Target, an actinomycete Rieske (2Fe-2S) protein: MTVGAARLVQVAALADVPLGWVLKVRVGSRELAVAHNEDGIYVMDNSCTHAGGPVGDTRLKEGCFVECPWHNSVFDVRTGAVVRGPARKELKAYDVTVQDGKIFVSLPD

Starting nanobody, numbered sequentially rather than by an antibody scheme: EVQLVESGGGLVQPGGSLRLSCVGSGRNLIDYAMGWYRQAPGQEPEFLARIYGEGYPRYADSVKGRFTISRDLAKSTVYLQMDYLKPEDTAVYYCNAREYNSREEAWGQGTQVTVSS

A model of the two together, with the target as the first chain:
């Protein structure tokens, strides 16, 4: 499934991420947040760009937003964009493939 | 590519029930959010229900409480149970498969539901 230098890495099973949920997962040294909303499956870094607070293991707000529990920064899970500070930098978002009930991201080698 | 075939439509009296089926082939339906839409003559298509993952449904307000979406992954089938049917429910009903994270959708050809005394 790999195109170019990137590789697909399984990060979760679809069954493990209920609709409206953001699941924290660890893949190697990375900690990622996996969101399941009505538009799709989205994966981003789990560490809030303000102070490193974990955004995963939370419920989506308004179907598309994740809130860091430390200082209440809000991000759009579809893009990683900041919706409400104090964070000022977006979360890194990853390319996602869903296949055979499994969630993969494209990671550099 | 996934292919969808609807069945179960027909003529029913007001207050009656119907169960629509949508059989998918070509791909594993677990990889799709499956949905139902309807369209009456001269009207825009209307979203009715969608089921995510193994069993997380969402409903339009207009049908909540009367319609139930469900799926059987082993049979590659999605169902729409329609209860307490009204003449206003008369339409062509379409099954839809939407790939996660893409804009790609597949549609069935539709099945007619007519609610009339």
């Amino acid at each position: 499934m790999t195109v170019g230098a990137a590789r697909l890495v399984q990060v979760a099973a679809l069954a493990d991420v209920p609709l409206g949920w953001v699941l924290k997962v660890r893949v190697g040294s990375r900690e990622l947040a996996v969101a399941h909303n009505e538009d799709g499956i989205y994966v981003m870094d789990n560490s809030c760009t303000h102070a490193g607070g974990p955004v995963g293991d939370t419920r989506l707000k308004e179907g598309c937003f994740v809130e860091c529990p430390w200082h209440n920064s809000v991000f759009d899970v579809r893009t990683g964009a900041v919706v409400r500070g104090p964070a000022r930098k977006e979360l890194k978002a990853y390319d996602v493939t869903v296949q055979d009930g499994k969630i993969f991201v494209s990671l550099p080698d | 590519e996934v292919q969808l075939v609807e069945s179960g439509g027909g003529l029913v009296q007001p207050g009656g029930s119907l169960r629509l089926s949508c059989v998918g082939s070509g791909r594993n339906l677990i990889d799709y959010a499956m949905g139902w839409y309807r369209q009456a003559p001269g009207q825009e298509p209307e979203f009715l229900a969608r089921i995510y993952g193994e069993g997380y449904p969402r409903y339009a307000d207009s049908v909540k409480g009367r319609f139930t979406i469900s799926r059987d992954l082993a049979k590659s089938t999605v169902y729409l149970q329609m209860d307490y049917l009204k003449p206003e429910d008369t339409a062509v009903y379409y099954c839809n498969a939407r790939e996660y994270n893409s804009r790609e959708e597949a549609w069935g050809q539709g099945t007619q539901v007519t609610v009339s005394s």

The site combined the target's helical Leu14 and Ala15, the loop at Val17–Leu19, and the strands and loops spanning His36–Tyr42 and Val96–Gly101. The nanobody's CDR1 lay against Leu14 and Gln99–Gly101. In CDR2, Tyr52, Tyr56 and Arg58 covered Leu19, with Arg58 also forming a salt bridge to target Glu38. From CDR3, Arg98 hydrogen-bonded to the Glu38 backbone, Asn101 met Ile41, and Tyr100 occupied a largely nonpolar patch. All structures and binding effects were computed, and none was measured experimentally.

Each mutant was compared with the baseline, the best design up to that point.

## Mutant 1: I30N and D31Y

These CDR1 swaps were predicted to weaken binding. Binder Ile30 had rested against target Leu14, Asp100 and Gly101, while Asp31 had hydrogen-bonded to the backbone of the latter two. The mutant could not be placed reliably, and neither swap could be blamed individually.

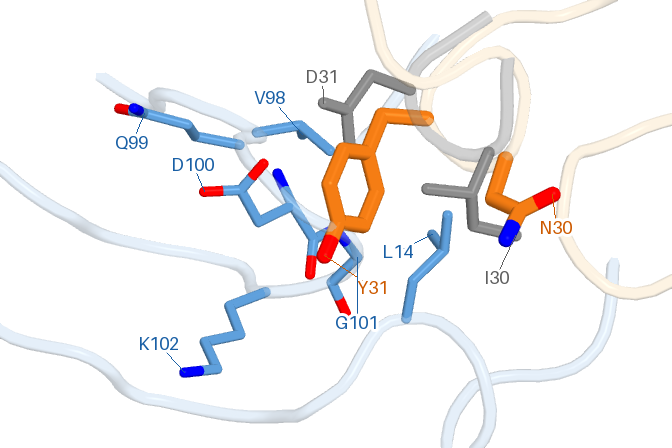
I30N and D31Y overlaid on the baseline pose near target Leu14 and Val98–Lys102, with old side chains gray, new ones orange and target residues blue. In every panel, a dashed line is a polar contact in that particular model; some don't hold up in repeat predictions, and the text doesn't count them.

## Mutant 2: I30T

With I30T alone, predicted binding was weaker, and the binding orientation became uncertain. Threonine keeps isoleucine's branching but is shorter and more polar, so it probably made a poorer partner for target Leu14.

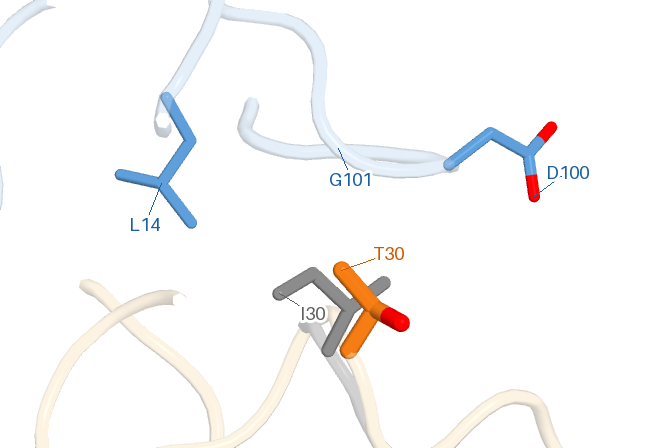
I30T beside target Leu14, Asp100 and Gly101.

## Mutant 3: Y56W

The CDR2 swap Y56W was predicted to be advantageous and entered the baseline. Tyrosine had touched target Pro18 and Leu19; tryptophan kept both and reached Ala15, Val17 and His36. Its broader ring system plausibly covered more of this mostly hydrophobic surface.

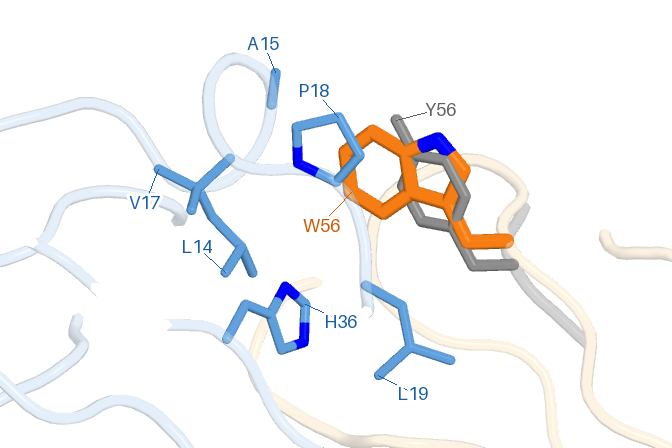
Y56W with target Leu14, Ala15, Val17–Leu19 and His36.

## Mutant 4: E54V and S102T

The modelled interface improved greatly with E54V and S102T, and both were retained. In CDR2, Glu54 had only grazed target Ala15, whereas valine settled against it, a natural pairing of nonpolar groups. CDR3 position 102 made no lasting contact with either side chain, but neighboring Arg103 gained hydrogen bonds to target Tyr42 and the Asp39 backbone. The swaps' separate contributions remained unknown.

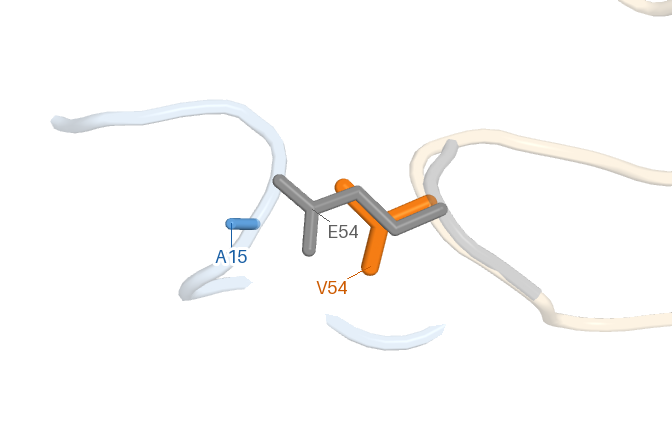
E54V beside target Ala15.

## Mutant 5: Y52M and N101S

Combining Y52M with N101S was predicted to be strongly damaging. Methionine kept Tyr52's contacts with target Leu19 and Glu38 and added His36. Binder Asn101, by now lying against Thr97 and Val98, gave way to a serine that kept only the hydrogen bond to the Val98 backbone. Elsewhere, binder Arg103 gained packing against Tyr42, while Ile30 lost Leu14. These mixed changes did not clearly explain so large a decline.

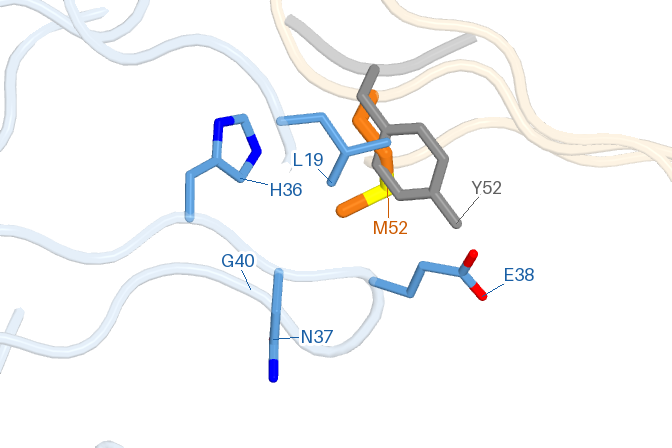
Y52M among target Leu19, His36–Glu38 and Gly40.

## Mutant 6: I30V and D31N

The modelled interface deteriorated with I30V and D31N. Asparagine removed the like-charge pairing of binder Asp31 with target Asp100, preserved the backbone hydrogen bonds and also engaged Val98. Valine, however, no longer reached Leu14, a loss that may have outweighed those apparent gains.

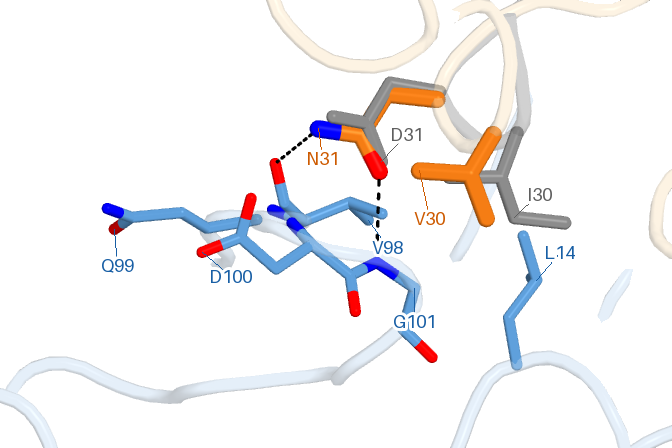
I30V and D31N near target Leu14 and Val98–Gly101.

## Mutant 7: I30S and W56Y

Predicted binding was much weaker after I30S and W56Y. Serine traded Ile30's packing for a hydrogen bond to the target's Gly101 backbone. Tyrosine bonded to the Ala15 backbone and touched Val17 and Pro18, but lost Leu19 and His36. Binder Val54 also left Ala15, while Asn28 bonded to target Asp100. The new polar contacts apparently could not replace the hydrophobic ones.

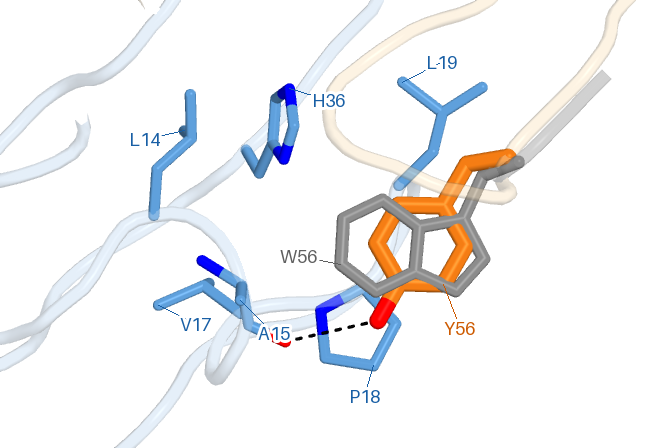
W56Y with target Leu14, Ala15, Val17–Leu19 and His36.

## Mutant 8: Y52I and R103Y

Y52I with R103Y was predicted to weaken binding sharply, leaving no dependable model of the complex. The pair removed both the ring lying on target Leu19 and Glu38 and the arginine bonded to Asp39 and Tyr42. Either loss could have mattered.

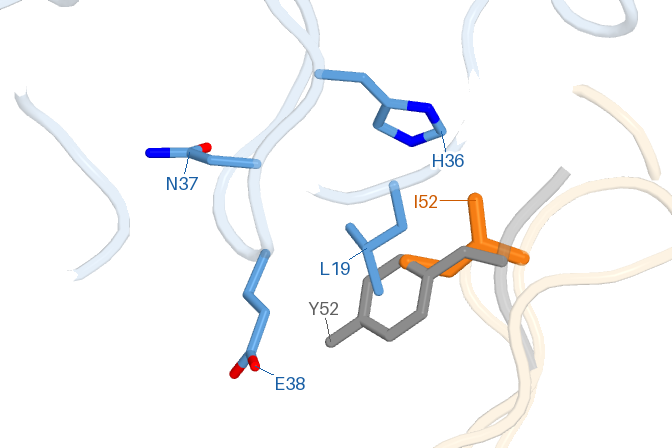
Y52I overlaid on the baseline pose near target Leu19 and His36–Glu38.

## Mutant 9: I30S and Y52N

Under I30S and Y52N, the modelled interface deteriorated severely, and the nanobody's placement was unresolved. Small polar side chains were presumably poor substitutes for the larger ones that had covered target Leu14 and Leu19.

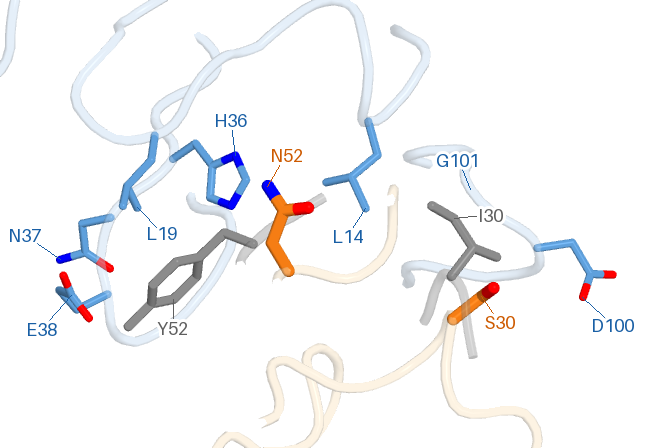
I30S and Y52N with target Leu14, Leu19, His36–Glu38, Asp100 and Gly101.

## Mutant 10: N101S and E104A

These CDR3 swaps were predicted to strengthen binding, and both joined the baseline. Serine again kept the hydrogen bond to the target's Val98 backbone while shedding asparagine's packing, and binder Arg103 again settled against Tyr42. Position 104 had no persistent contact before or after, although removing its charge may have suited a site bearing Glu38 and Asp39. Neither swap was isolated, but the result pointed to Y52M as the likelier liability in mutant 5.

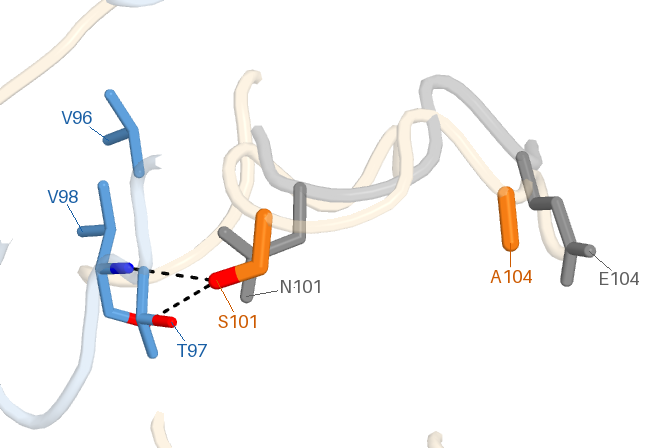
N101S and E104A, with target Val96–Val98.

## Mutant 11: Y100Q

Y100Q was predicted to be highly damaging. Binder Tyr100 had packed against target Leu14, His36, Gly40, Ile41 and Val98, and by this stage also hydrogen-bonded to His36. Glutamine kept that bond and added a main-chain bond to Ile41, but lost the packing. Despite small gains elsewhere, binder Ile30 left Leu14, Trp56 left Leu19, and Tyr52 lost a bond to the Glu38 backbone. The tyrosine therefore seemed to help seat the other loops.

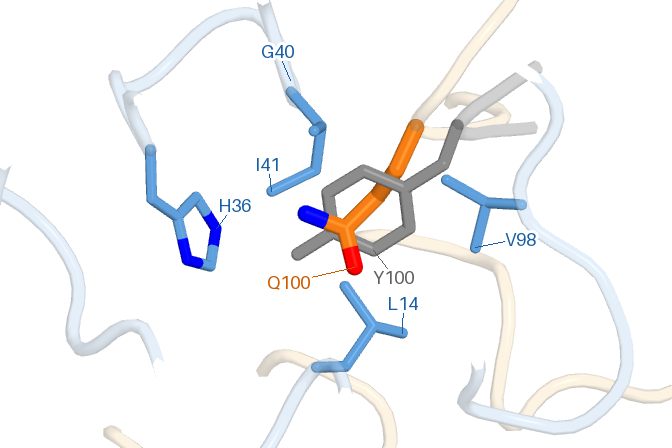
Y100Q among target Leu14, His36, Gly40, Ile41 and Val98.

## Mutant 12: I30G and S101D

With I30G and S101D, predicted binding was far weaker, and no trustworthy pose emerged. Glycine offered no side chain to target Leu14, and aspartate put a charge where serine had bonded to the Val98 backbone. Both were plausible causes.

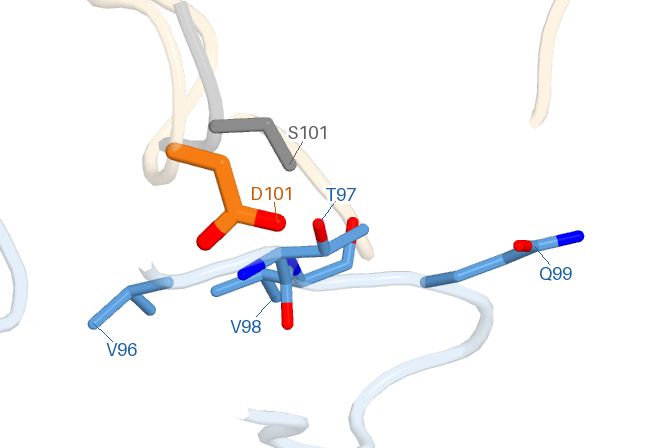
S101D overlaid on the baseline pose near target Val96–Gln99.

## Mutant 13: Y100L and R103S

The modelled interface deteriorated markedly when Y100L accompanied R103S, and the complex was too uncertain to inspect. Leucine, though hydrophobic, lacked the ring and hydroxyl that tyrosine had presented to target His36. Serine was probably too short to reproduce arginine's contacts with Asp39 and Tyr42.

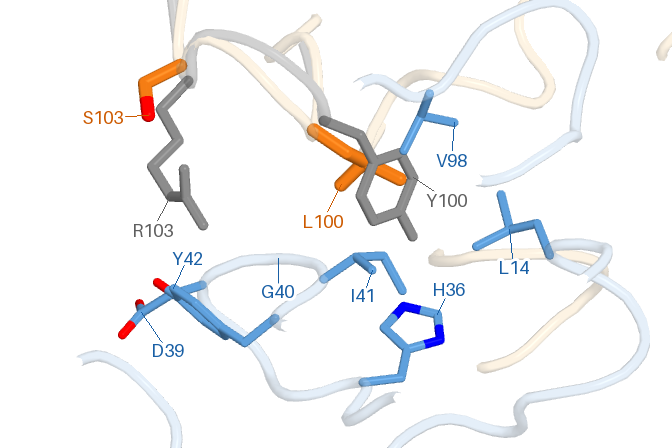
Y100L and R103S overlaid on the baseline pose near target Leu14, His36, Asp39–Tyr42 and Val98.

## Mutant 14: I30H and Y100M

Together, I30H and Y100M were predicted to weaken binding greatly, and no convincing arrangement was found. Both altered side chains had rested on target Leu14. A polar histidine and a flexible methionine may have matched that surface poorly.

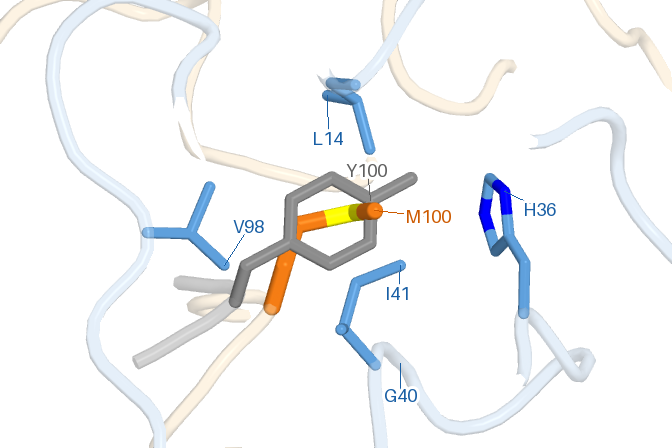
Y100M among target Leu14, His36, Gly40, Ile41 and Val98.

## Mutant 15: Y100W

For Y100W alone, predicted binding was much weaker, with no reliable pose. Aromatic character was evidently insufficient. Tryptophan may have been too bulky for the space around target Leu14, His36 and Ile41, and it lacked tyrosine's hydroxyl.

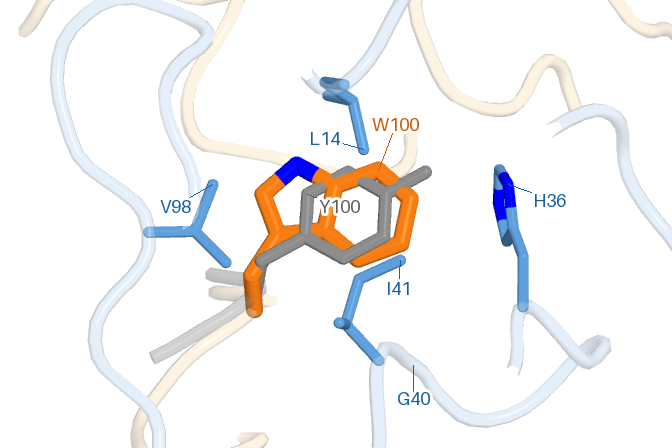
Y100W among target Leu14, His36, Gly40, Ile41 and Val98.

## Mutant 16: W56Y and A104P

W56Y with A104P was predicted to be severely damaging. Tyrosine retained only target Pro18 and Leu19, and proline made no stable contact, though it may have constrained CDR3. The nanobody shifted, separating Ile30 from Leu14 and breaking the hydrogen bonds from Tyr100 to His36 and from Arg103 to the Asp39 backbone.

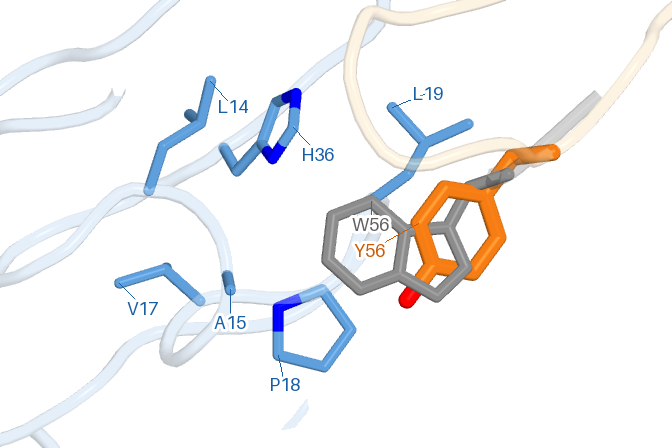
W56Y with target Leu14, Ala15, Val17–Leu19 and His36.

## The final design and the target's preferences

Mutant 10 was the best design overall, carrying E54V, Y56W, N101S, S102T and E104A. Its interface was modelled with confidence, and predicted binding was far stronger than at the start.

Final sequence: EVQLVESGGGLVQPGGSLRLSCVGSGRNLIDYAMGWYRQAPGQEPEFLARIYGVGWPRYADSVKGRFTISRDLAKSTVYLQMDYLKPEDTAVYYCNAREYSTRAEAWGQGTQVTVSS

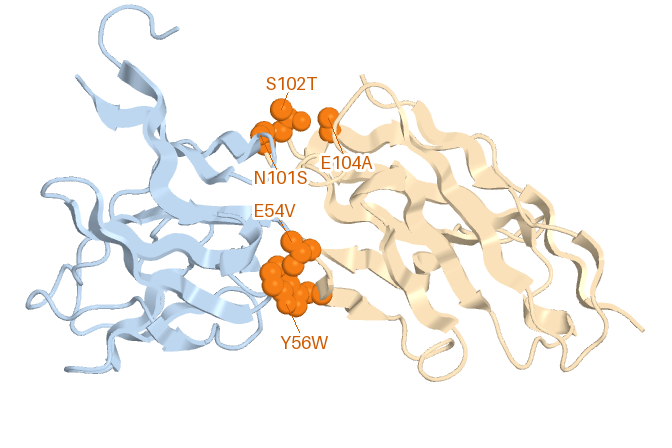
The final complex, with the target pale blue, the binder pale orange and side chains differing from the start as orange spheres.

The predictions favored close nonpolar coverage of the target from Leu14 to Leu19. On the binder, this meant isoleucine at 30 to reach Leu14, tryptophan at 56 to span Ala15 to His36, and tyrosine at 100 to fit between Leu14, His36, Ile41 and Val98. Single swaps supported each of these choices. Combined swaps also favored Val54 against Ala15, Tyr52 over Leu19 and Glu38, a small neutral Ser101 at the Val98 backbone, and Arg103 beside Asp39 and Tyr42. Binder Arg58 and Arg98 engaged Glu38 but were never varied, and Asp31 bonded to the target's Asp100–Gly101 backbone despite the nearby like charge.

The models argued against smaller or polar residues at 30, a return to tyrosine at 56, and every replacement tried at 52 or 100. Above all, they disfavored giving up hydrophobic packing in exchange for extra hydrogen bonds.